# Mutations of a minibinder against the Rv2175c C-terminal domain-containing protein

The target is the Rv2175c C-terminal domain-containing protein.

Target sequence: MTIELDEQTYATLAGPILDQEEFAAALGTTVKGVRSALSDQRIVGVKVGTPKVLHIPEAFLIEAHRANPADVKPEVDAGKRVILPSIQGTIIMLRDMGLNDHEIVIWLFTEHEELGDTPVAMLRRGNRSAVRRAAQSLL

Starting binder sequence: NPFQLNIHFTFSKEKVEKMSPAEKAALREEIREIMRQVREALARVLEEVRKTGSEDLIKLARRYKVSLMLLAFPLEQAQ

Backbone model:
């Protein structure tokens, strides 16, 4: 059983999707830094389009002040974004269950009854434990 | 392999937006039939997991549970 998404469907599900150069620019790093984050499973992307090119949901980025409110410097950190720190553990767990990149993205951006929201929305609000429990319930 | 379900489903919002109401209804029935087949396969896998505790079958059951959840998205889009 395999489910695949086209580019338009992916963008409808996940919101804005960025290629590696766009994601690097949004994160304030290099393409090499984005590839490192992918390799470390800190983010996940799906190859879509013609030709198929990896796109990464912009929603995996969060404003630095929301990730660490105590360390905010308004004139320096205004608009600065970081990778959502809590997502890596969830990506690793889902992949260990045998989910592919399409399935991981669908799971992260679909509303779950036990959460009352999408896993990404829950993680962006800091509710990491509820998301991990939801992923563990697939066991 | 009696537990393997060989279904490849590709969803395209662009195609669905161009569908007539009759074509959307047919697509919804196709998705519901896939879901029925996944539920039946999951039941067979879970019964075998009870007998054997197979780790491979436990992983397969997880994939089928996730597949049912993931099929809800294209079903809703085909409304």
């Amino acid at each position: 059983m395999t489910i695949e998404l086209d580019e338009q469907t992916y963008a409808t599900l996940a919101g804005p999707i960025l290629d590696q150069e766009e994601f690097a620019a949004a994160l304030g790093t290099t393409v090499k830094g984005v590839r490192s984050a992918l390799s470390d499973q800190r983010i996940v992307g799906v190859k879509v389009g013609t030709p198929k090119v990896l796109h990464i949901p912009e929603a995996f980025l969060i404003e630095a002040h929301r990730a660490n409110p105590a360390d905010v410097k308004p004139e320096v950190d205004a608009g600065k974004r970081v990778i959502l720190p809590s997502i890596q553990g969830t990506i690793i767990m889902l992949r260990d269950m045998g989910l592919n990149d399409h399935e991981i993205v669908i799971w992260l951006f679909t509303e779950h009854e036990e959460l009352g929201d999408t896993p990404v929305a829950m993680l962006r609000r800091g509710n990491r434990s509820a998301v991990r429990r939801a992923a563990q319930s697939l066991l | 392999n009696p537990f393997q379900l060989n279904i490849h489903f590709t969803f395209s919002k662009e195609k669905v937006e161009k569908m007539s109401p009759a074509e959307k209804a047919a697509l919804r029935e196709e998705i519901r039939e896939i879901m029925r087949q996944v539920r039946e396969a999951l039941a067979r896998v879970l019964e075998e997991v009870r007998k054997t505790g197979s780790e491979d079958l436990i992983k397969l059951a997880r994939r089928y549970k996730v597949s049912l959840m993931l099929l809800a998205f294209p079903l809703e889009q085909a409304q």

All structures and binding effects described here come from calculation, not from experiment.

Candidate 1. M69T alters the binder's third helix, where Met69 lies against target His112 and Leu138. Predicted binding is sharply reduced, and the starting design remains the parent. No reliable complex is obtained. Threonine is short, branched and less suited to helices, so it probably cannot fill the space that methionine reaches.

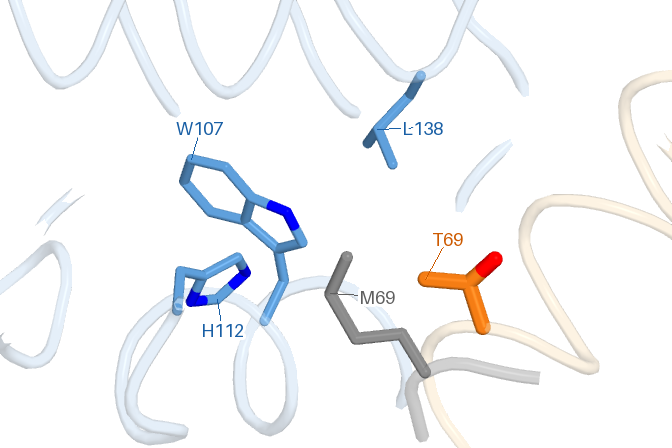
M69T near target Trp107, His112 and Leu138, with the old side chain in gray, the new one in orange and target residues in blue. Here and below, any dashes link polar atoms that lie close in one sampled model; the description keeps to bonds found in a majority of the models.

Candidate 2. S12G, K13N and E14D span a binder loop and the start of the first helix. Ser12 hydrogen-bonds to target Asp6, Lys13 contacts target Thr9 and Thr12, and the backbones of Lys13 and Glu14 bond to target Thr9 and Gln8, respectively. Predicted binding is essentially unchanged, and the parent is kept. Gly12 only grazes the target, Asn13 retains the Thr9 bond, and Asp14 rests against Gln8. A new backbone bond from binder Phe11 to Thr9 may offset the lost interactions.

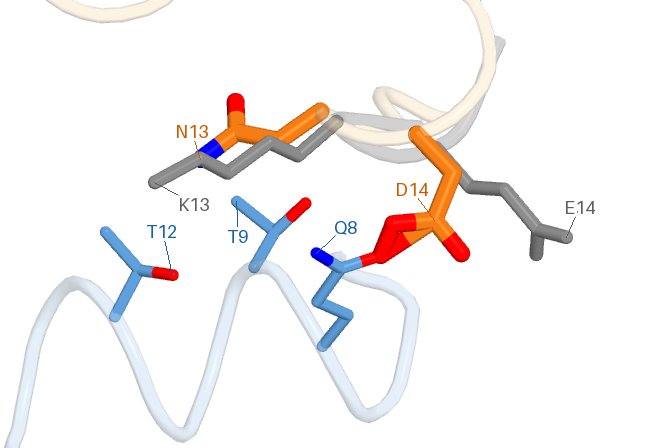
K13N and E14D beside target Gln8, Thr9 and Thr12.

Candidate 3. F11D is combined with K65M. Phe11, on the binder's strand, pairs through its backbone with target Glu4 and contacts target Thr9, while Lys65 in the third helix has no stable partner. The calculation strongly disfavors the pair and yields no dependable pose. Aspartate removes an aromatic surface and brings negative charge near an acidic target strand, a plausible cause, although K65M may contribute.

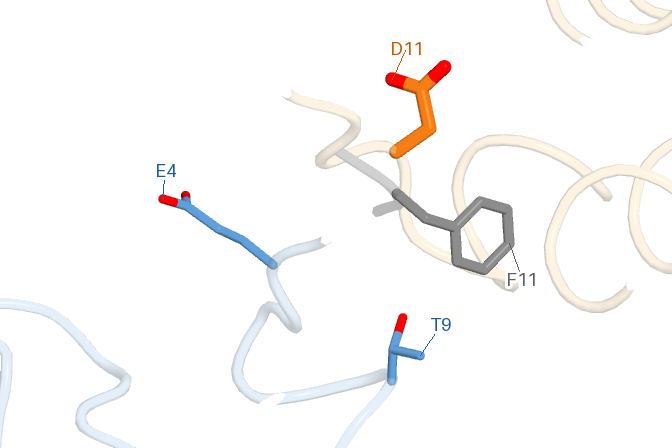
F11D with target Glu4 and Thr9.

Candidate 4. E17V replaces a first-helix glutamate that only brushes target Gln8. Predicted affinity stays about level, and the mutation is not adopted. Val17 makes no lasting contact, suggesting that this peripheral position contributes little in this parent.

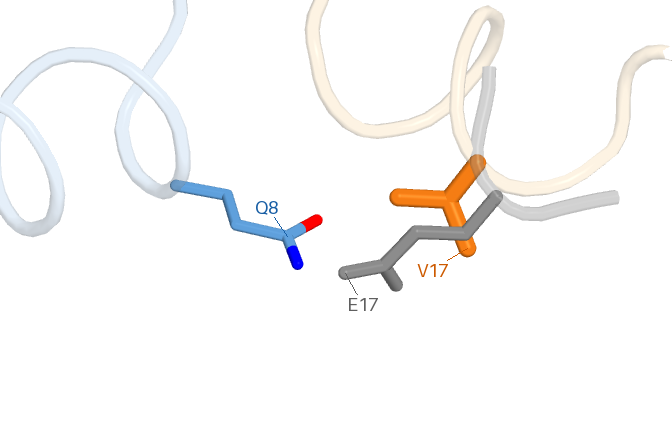
E17V near target Gln8.

Candidate 5. K59R, R62L and F73R all fall in the third helix. Lys59 has no consistent contact, Arg62 lies against target Leu138 and Leu139, and Phe73 meets target Thr9 and Leu13. The set is computed to be highly unfavorable. With no credible pose, the cause is uncertain: both shortening residue 62 and putting a charge in place of the Phe73 ring could disrupt packing.

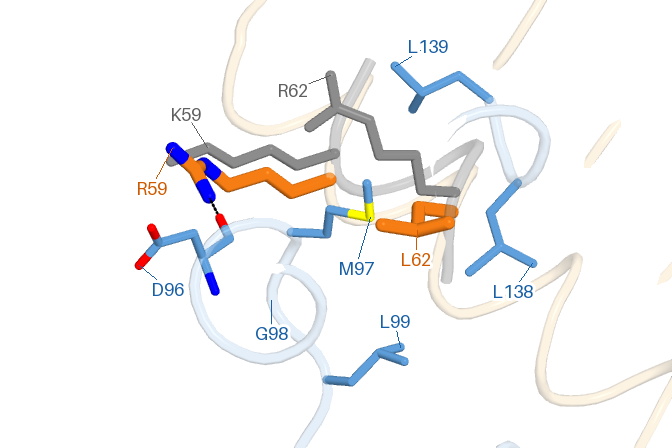
R62L and K59R near target Met97, Gly98, Leu138 and Leu139.

Candidate 6. K15E in the first helix accompanies K65A and S67D in the third. Neither lysine holds a steady contact, and Ser67 lightly touches target Met1 and Ile3. Predicted affinity decreases steeply, and the binder cannot be placed with confidence. Asp67 may be costly to bury beside these nonpolar residues. All three mutations also make the binder more negative, which may suit the acidic target poorly.

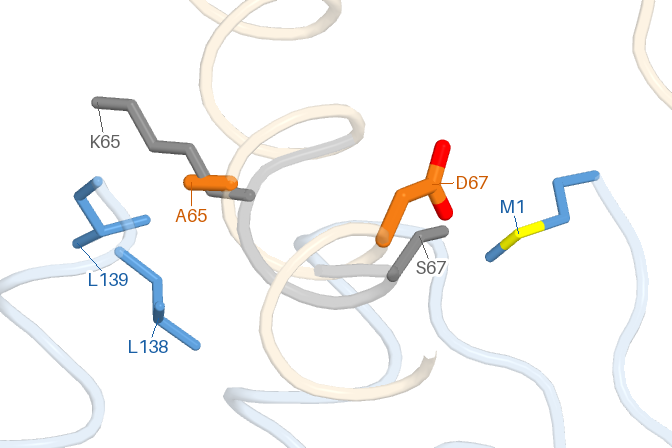
S67D and K65A with target Met1, Leu138 and Leu139.

Candidate 7. S67V and L70K change the third helix at Ser67, which skims target Met1 and Ile3, and at Leu70, which sits among target Ile3, Glu103, Ile106 and Trp107. Predicted binding is greatly reduced, with no well-defined complex. Despite the nearby glutamate, this site is mostly hydrophobic and probably accommodates a lysine charge badly. The effect of Val67 cannot be separated.

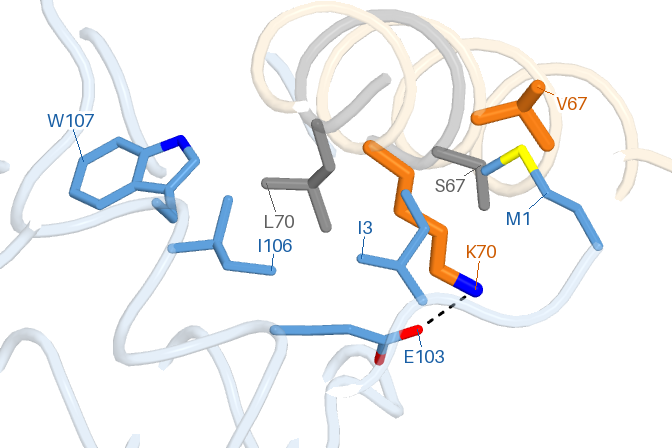
L70K and S67V among target Met1, Ile3, Glu103, Ile106 and Trp107.

Candidate 8. K13T, R62I and L71R touch three parts of the interface. Lys13 contacts target Thr9 and Thr12, Arg62 contacts target Leu138 and Leu139, and Leu71, in the third helix, covers target Met1 and Ile3. The combination is heavily disfavored by the calculation, and its pose is unresolved. Arginine seems a poor match for the nonpolar neighbors of position 71, but either other mutation could share the blame.

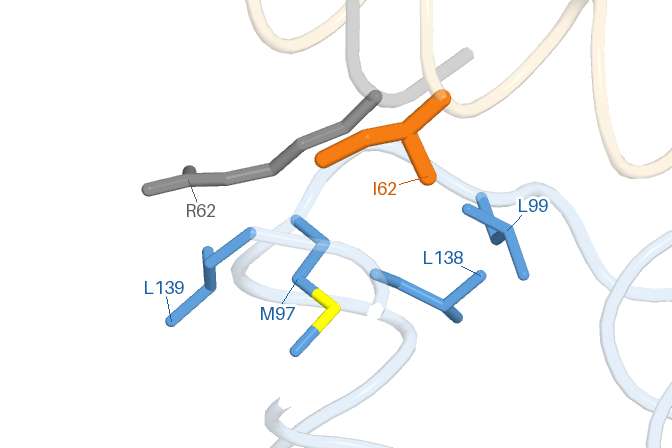
R62I beside target Met97, Leu99, Leu138 and Leu139.

Candidate 9. L71A alone trims the leucine that rests on target Met1 and Ile3. A large decrease in predicted affinity follows, and no reliable pose emerges. Since no charge is introduced, the result suggests that the leucine's hydrophobic bulk helps seat the target's N-terminal segment.

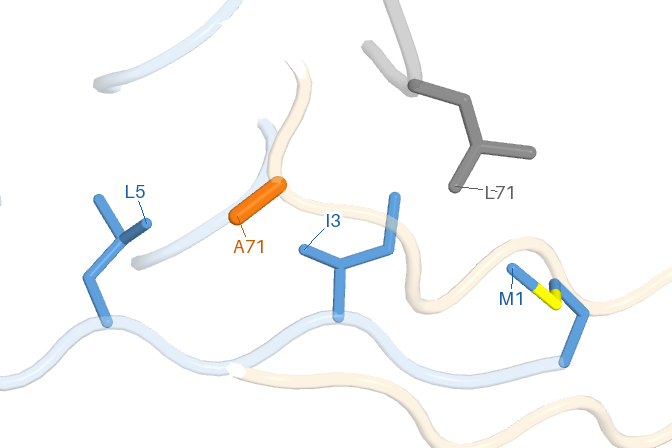
L71A, overlaid on the parent's pose, with target Met1, Ile3 and Leu5.

Candidate 10. T10K lengthens a strand residue that makes only marginal contact with target Glu4. Predicted binding is greatly improved, and this candidate becomes the parent. Lys10 now lies against Glu4. Binder Phe11 gains contact with target Leu5, and binder Arg63 with target Gly98 and Leu99. A long, positive side chain probably complements the acidic strand, although no salt bridge is modelled.

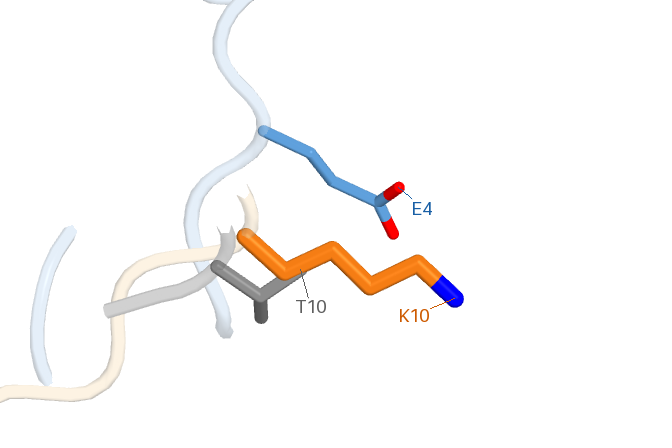
T10K next to target Glu4.

Candidate 11. H8L on the strand is paired with L70W. In the parent, His8 hydrogen-bonds to target Thr2, and Leu70 contacts target Leu99, Glu103, Ile106 and Trp107. Predicted affinity increases, and both mutations pass into the new parent. Leu8 rests on Thr2, while Trp70 reaches target Ile3, Leu5, Thr9 and Ile106. Binder Lys59 gains target Met97 and Gly98, although binder Phe11 loses its backbone bond to target Glu4 and its contact with Leu5. The rearranged packing may explain the gain, but neither mutation can be credited alone.

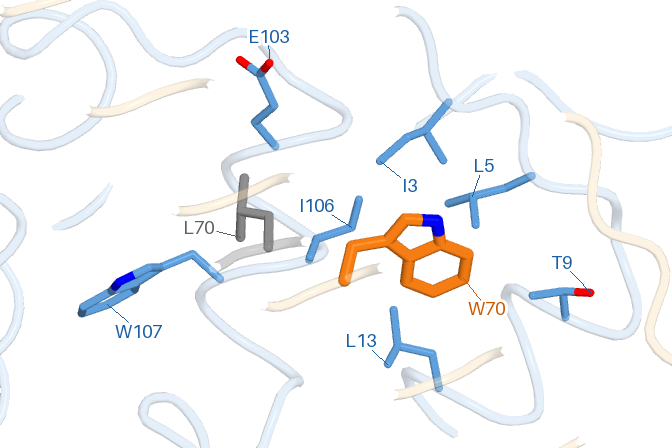
L70W among target Ile3, Leu5, Thr9, Glu103, Ile106 and Trp107.

Candidate 12. K13G, E14K and R62H are introduced together. Lys13 touches target Gln8 and Thr12, and the Glu14 backbone bonds to Gln8. Arg62 hydrogen-bonds to the backbone of target Met97 and lies against Met97 and Leu138. The calculation strongly disfavors this candidate and finds no convincing complex. Histidine may be too short to reproduce the arginine's contacts, though its effect is not isolated.

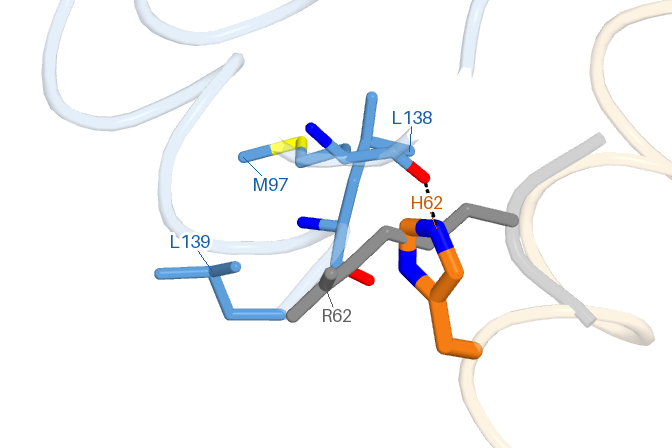
R62H with target Met97, Leu138 and Leu139.

Candidate 13. S12A removes the loop hydroxyl of a residue that hydrogen-bonds to target Asp6. This is computed to be very unfavorable, leaving no dependable pose. Loss of the bond is a likely factor, yet glycine was tolerated here in candidate 2. Its flexibility, or the different surrounding sequence, may allow compensation that is unavailable to alanine.

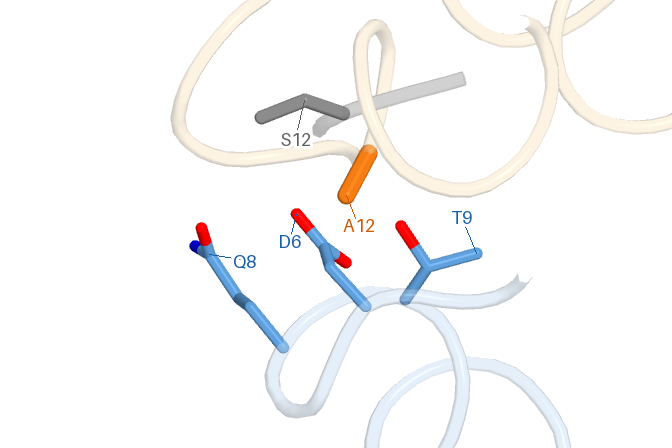
S12A, overlaid on the parent's pose, near target Asp6, Gln8 and Thr9.

Candidate 14. F11V and K13A are joined by L46E in the second helix. Phe11 contacts target Thr9, Lys13 contacts target Gln8 and Thr12, and Leu46 contacts target Leu139. Predicted binding is much reduced. Val11 regains the backbone bond to target Glu4 and Ala13 bonds to Thr9, but the residue 11 contact with Thr9 disappears, and neither Glu46 nor binder Lys65 holds Leu139. The lost nonpolar packing apparently outweighs the added hydrogen bonds.

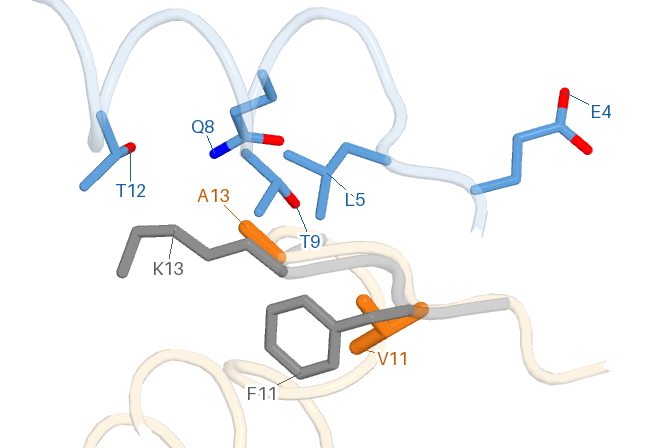
K13A and F11V with target Glu4, Leu5, Gln8, Thr9 and Thr12.

Candidate 15. F11Y, I58E and R62K replace, in order, the ring against target Thr9, a third-helix isoleucine against target Leu139, and the arginine spanning target Met97 and Leu138. Predicted affinity decreases sharply, and no pose is well supported. Glu58 puts a charge beside a leucine, which may be the problem. The two conservative mutations also alter hydrogen bonding and cannot be assumed harmless.

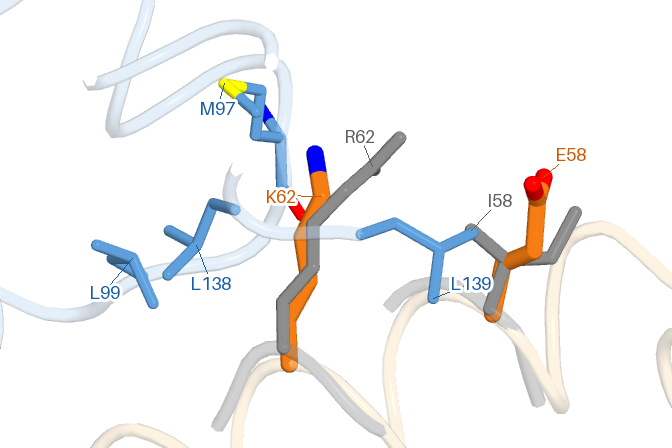
R62K and I58E, overlaid on the parent's pose, near target Met97, Leu99, Leu138 and Leu139.

Candidate 16. K13S shortens the residue touching target Gln8 and Thr12, and W70L restores leucine where tryptophan meets target Ile3, Leu5, Thr9 and Ile106. The pair is strongly disfavored by the calculation. Ser13 bonds to target Asp6 and Thr9, and Leu70 contacts target Met1, Glu103 and Ile106, but the binder shifts. Its Leu5 and Ile7 lose their backbone bonds to target Met1 and Thr2, and its Glu14 approaches the like-charged Asp6. The disrupted strand pairing probably matters more than side-chain size at position 70.

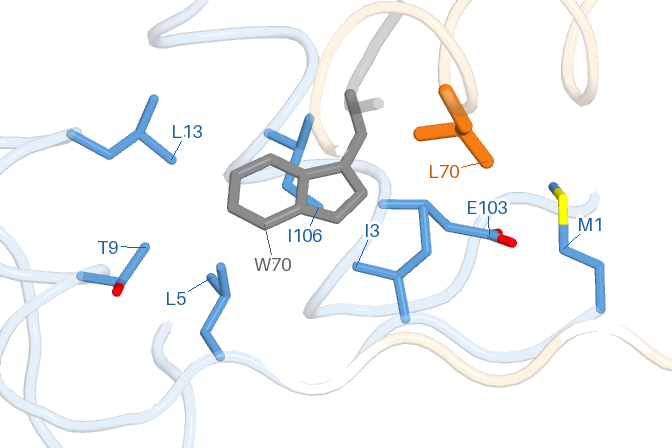
W70L among target Met1, Ile3, Leu5, Thr9, Glu103 and Ile106.

Candidate 17. F11L, K13I and E14K cluster where the strand leads into the first helix. Phe11 contacts target Thr9, Lys13 contacts target Gln8 and Thr12, and the Glu14 backbone bonds to Gln8. Predicted binding is severely reduced, without a trustworthy pose. Losing the aromatic ring or crowding the junction with branched Ile13 could each be responsible.

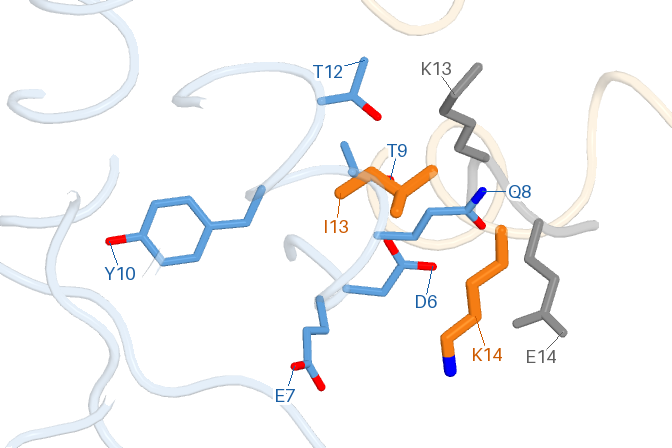
K13I and E14K, overlaid on the parent's pose, near target Asp6, Gln8, Thr9 and Thr12.

Candidate 18. K13G and E14K, at the residues facing target Gln8 and Thr12, are now combined with W70G, which removes the ring contacting target Ile3, Leu5, Thr9 and Ile106. Predicted binding is improved, and all three enter the parent. Gly70 and Lys14 make only faint contacts, and binder Lys65 loses target Leu139. However, the Gly13 backbone bonds to target Asp6 and Thr9, and binder Phe11 pairs with the backbones of target Glu4 and Asp6. Removing bulk may let the strands zip further together. Candidate 12 shares two of these mutations, so its loss likely reflects R62H, the retained Trp70, or both.

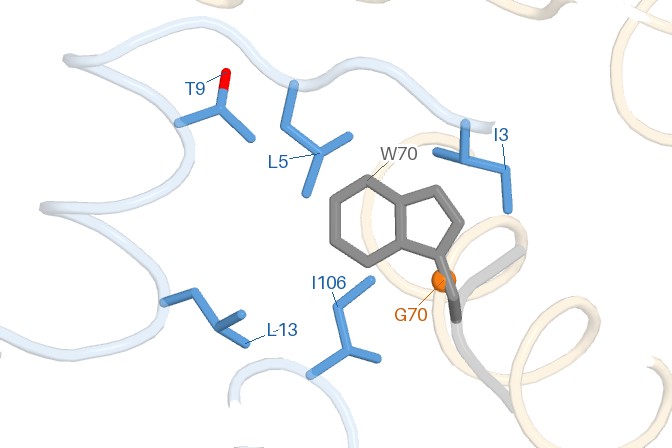
W70G with target Ile3, Leu5, Thr9, Leu13 and Ile106.

Candidate 19. K59Y and R63E alter the third helix, where Lys59 lies against target Met97 and Gly98, and Arg63 contacts Gly98 and forms a salt bridge with target Glu103. The pair is computed to be highly unfavorable, and the parent stands. No reliable complex is found. Reversing the charge at position 63 probably turns attraction to Glu103 into repulsion, though Tyr59 may add to the loss.

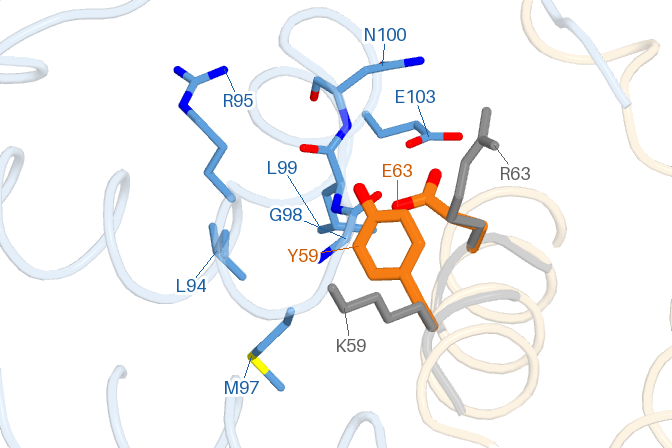
R63E and K59Y, overlaid on the parent's pose, near target Met97, Gly98, Leu99 and Glu103.

The best design overall is candidate 18, which differs from the start by H8L, T10K, K13G, E14K and L70G. Its interface is modelled with confidence, and its predicted binding is greatly improved over the starting design.

Final binder sequence: NPFQLNILFKFSGKKVEKMSPAEKAALREEIREIMRQVREALARVLEEVRKTGSEDLIKLARRYKVSLMGLAFPLEQAQ

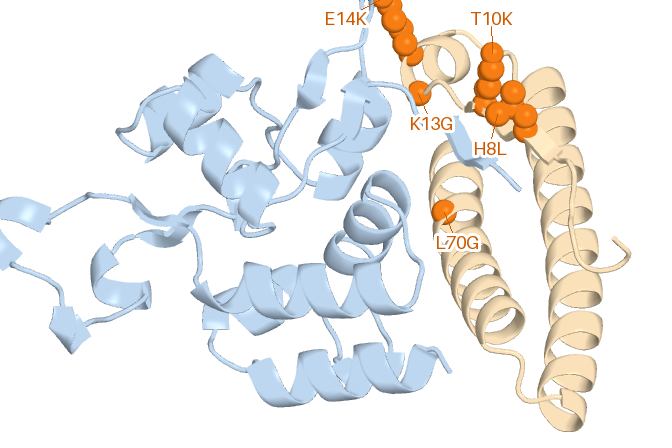
The final complex, with the target in pale blue, the binder in pale orange and side chains that differ from the start as orange spheres.

The predictions favor a binder that pairs its backbone with the target's N-terminal strand, using binder Leu5, Ile7, Phe9 and Phe11 along target Met1 to Asp6. They favor a long, positive side chain at binder position 10 beside target Glu4, the only gain traced to a single mutation. At the end of the strand, binder Ser12 and Gly13 provide hydrogen bonds to target Asp6 and Thr9. Phe11 is best retained, although it was only ever replaced alongside other mutations.

On the binder's third helix, the predictions favor long hydrophobic side chains at Met69, against target Trp107, Thr110 and His112, and at Leu71, against target Met1 and Ile3. Evidence from combined mutations also supports keeping binder Arg62 at target Met97, Arg63 at target Glu103, Ile58 at target Leu139 and Phe73 at target Leu13. Position 70 need not be large, since tryptophan and glycine each appear in a favored candidate. The calculations argue against shortening Met69 or Leu71, placing alanine at position 12, putting charges against nonpolar patches, and bringing acidic groups near target Glu4 or Glu103.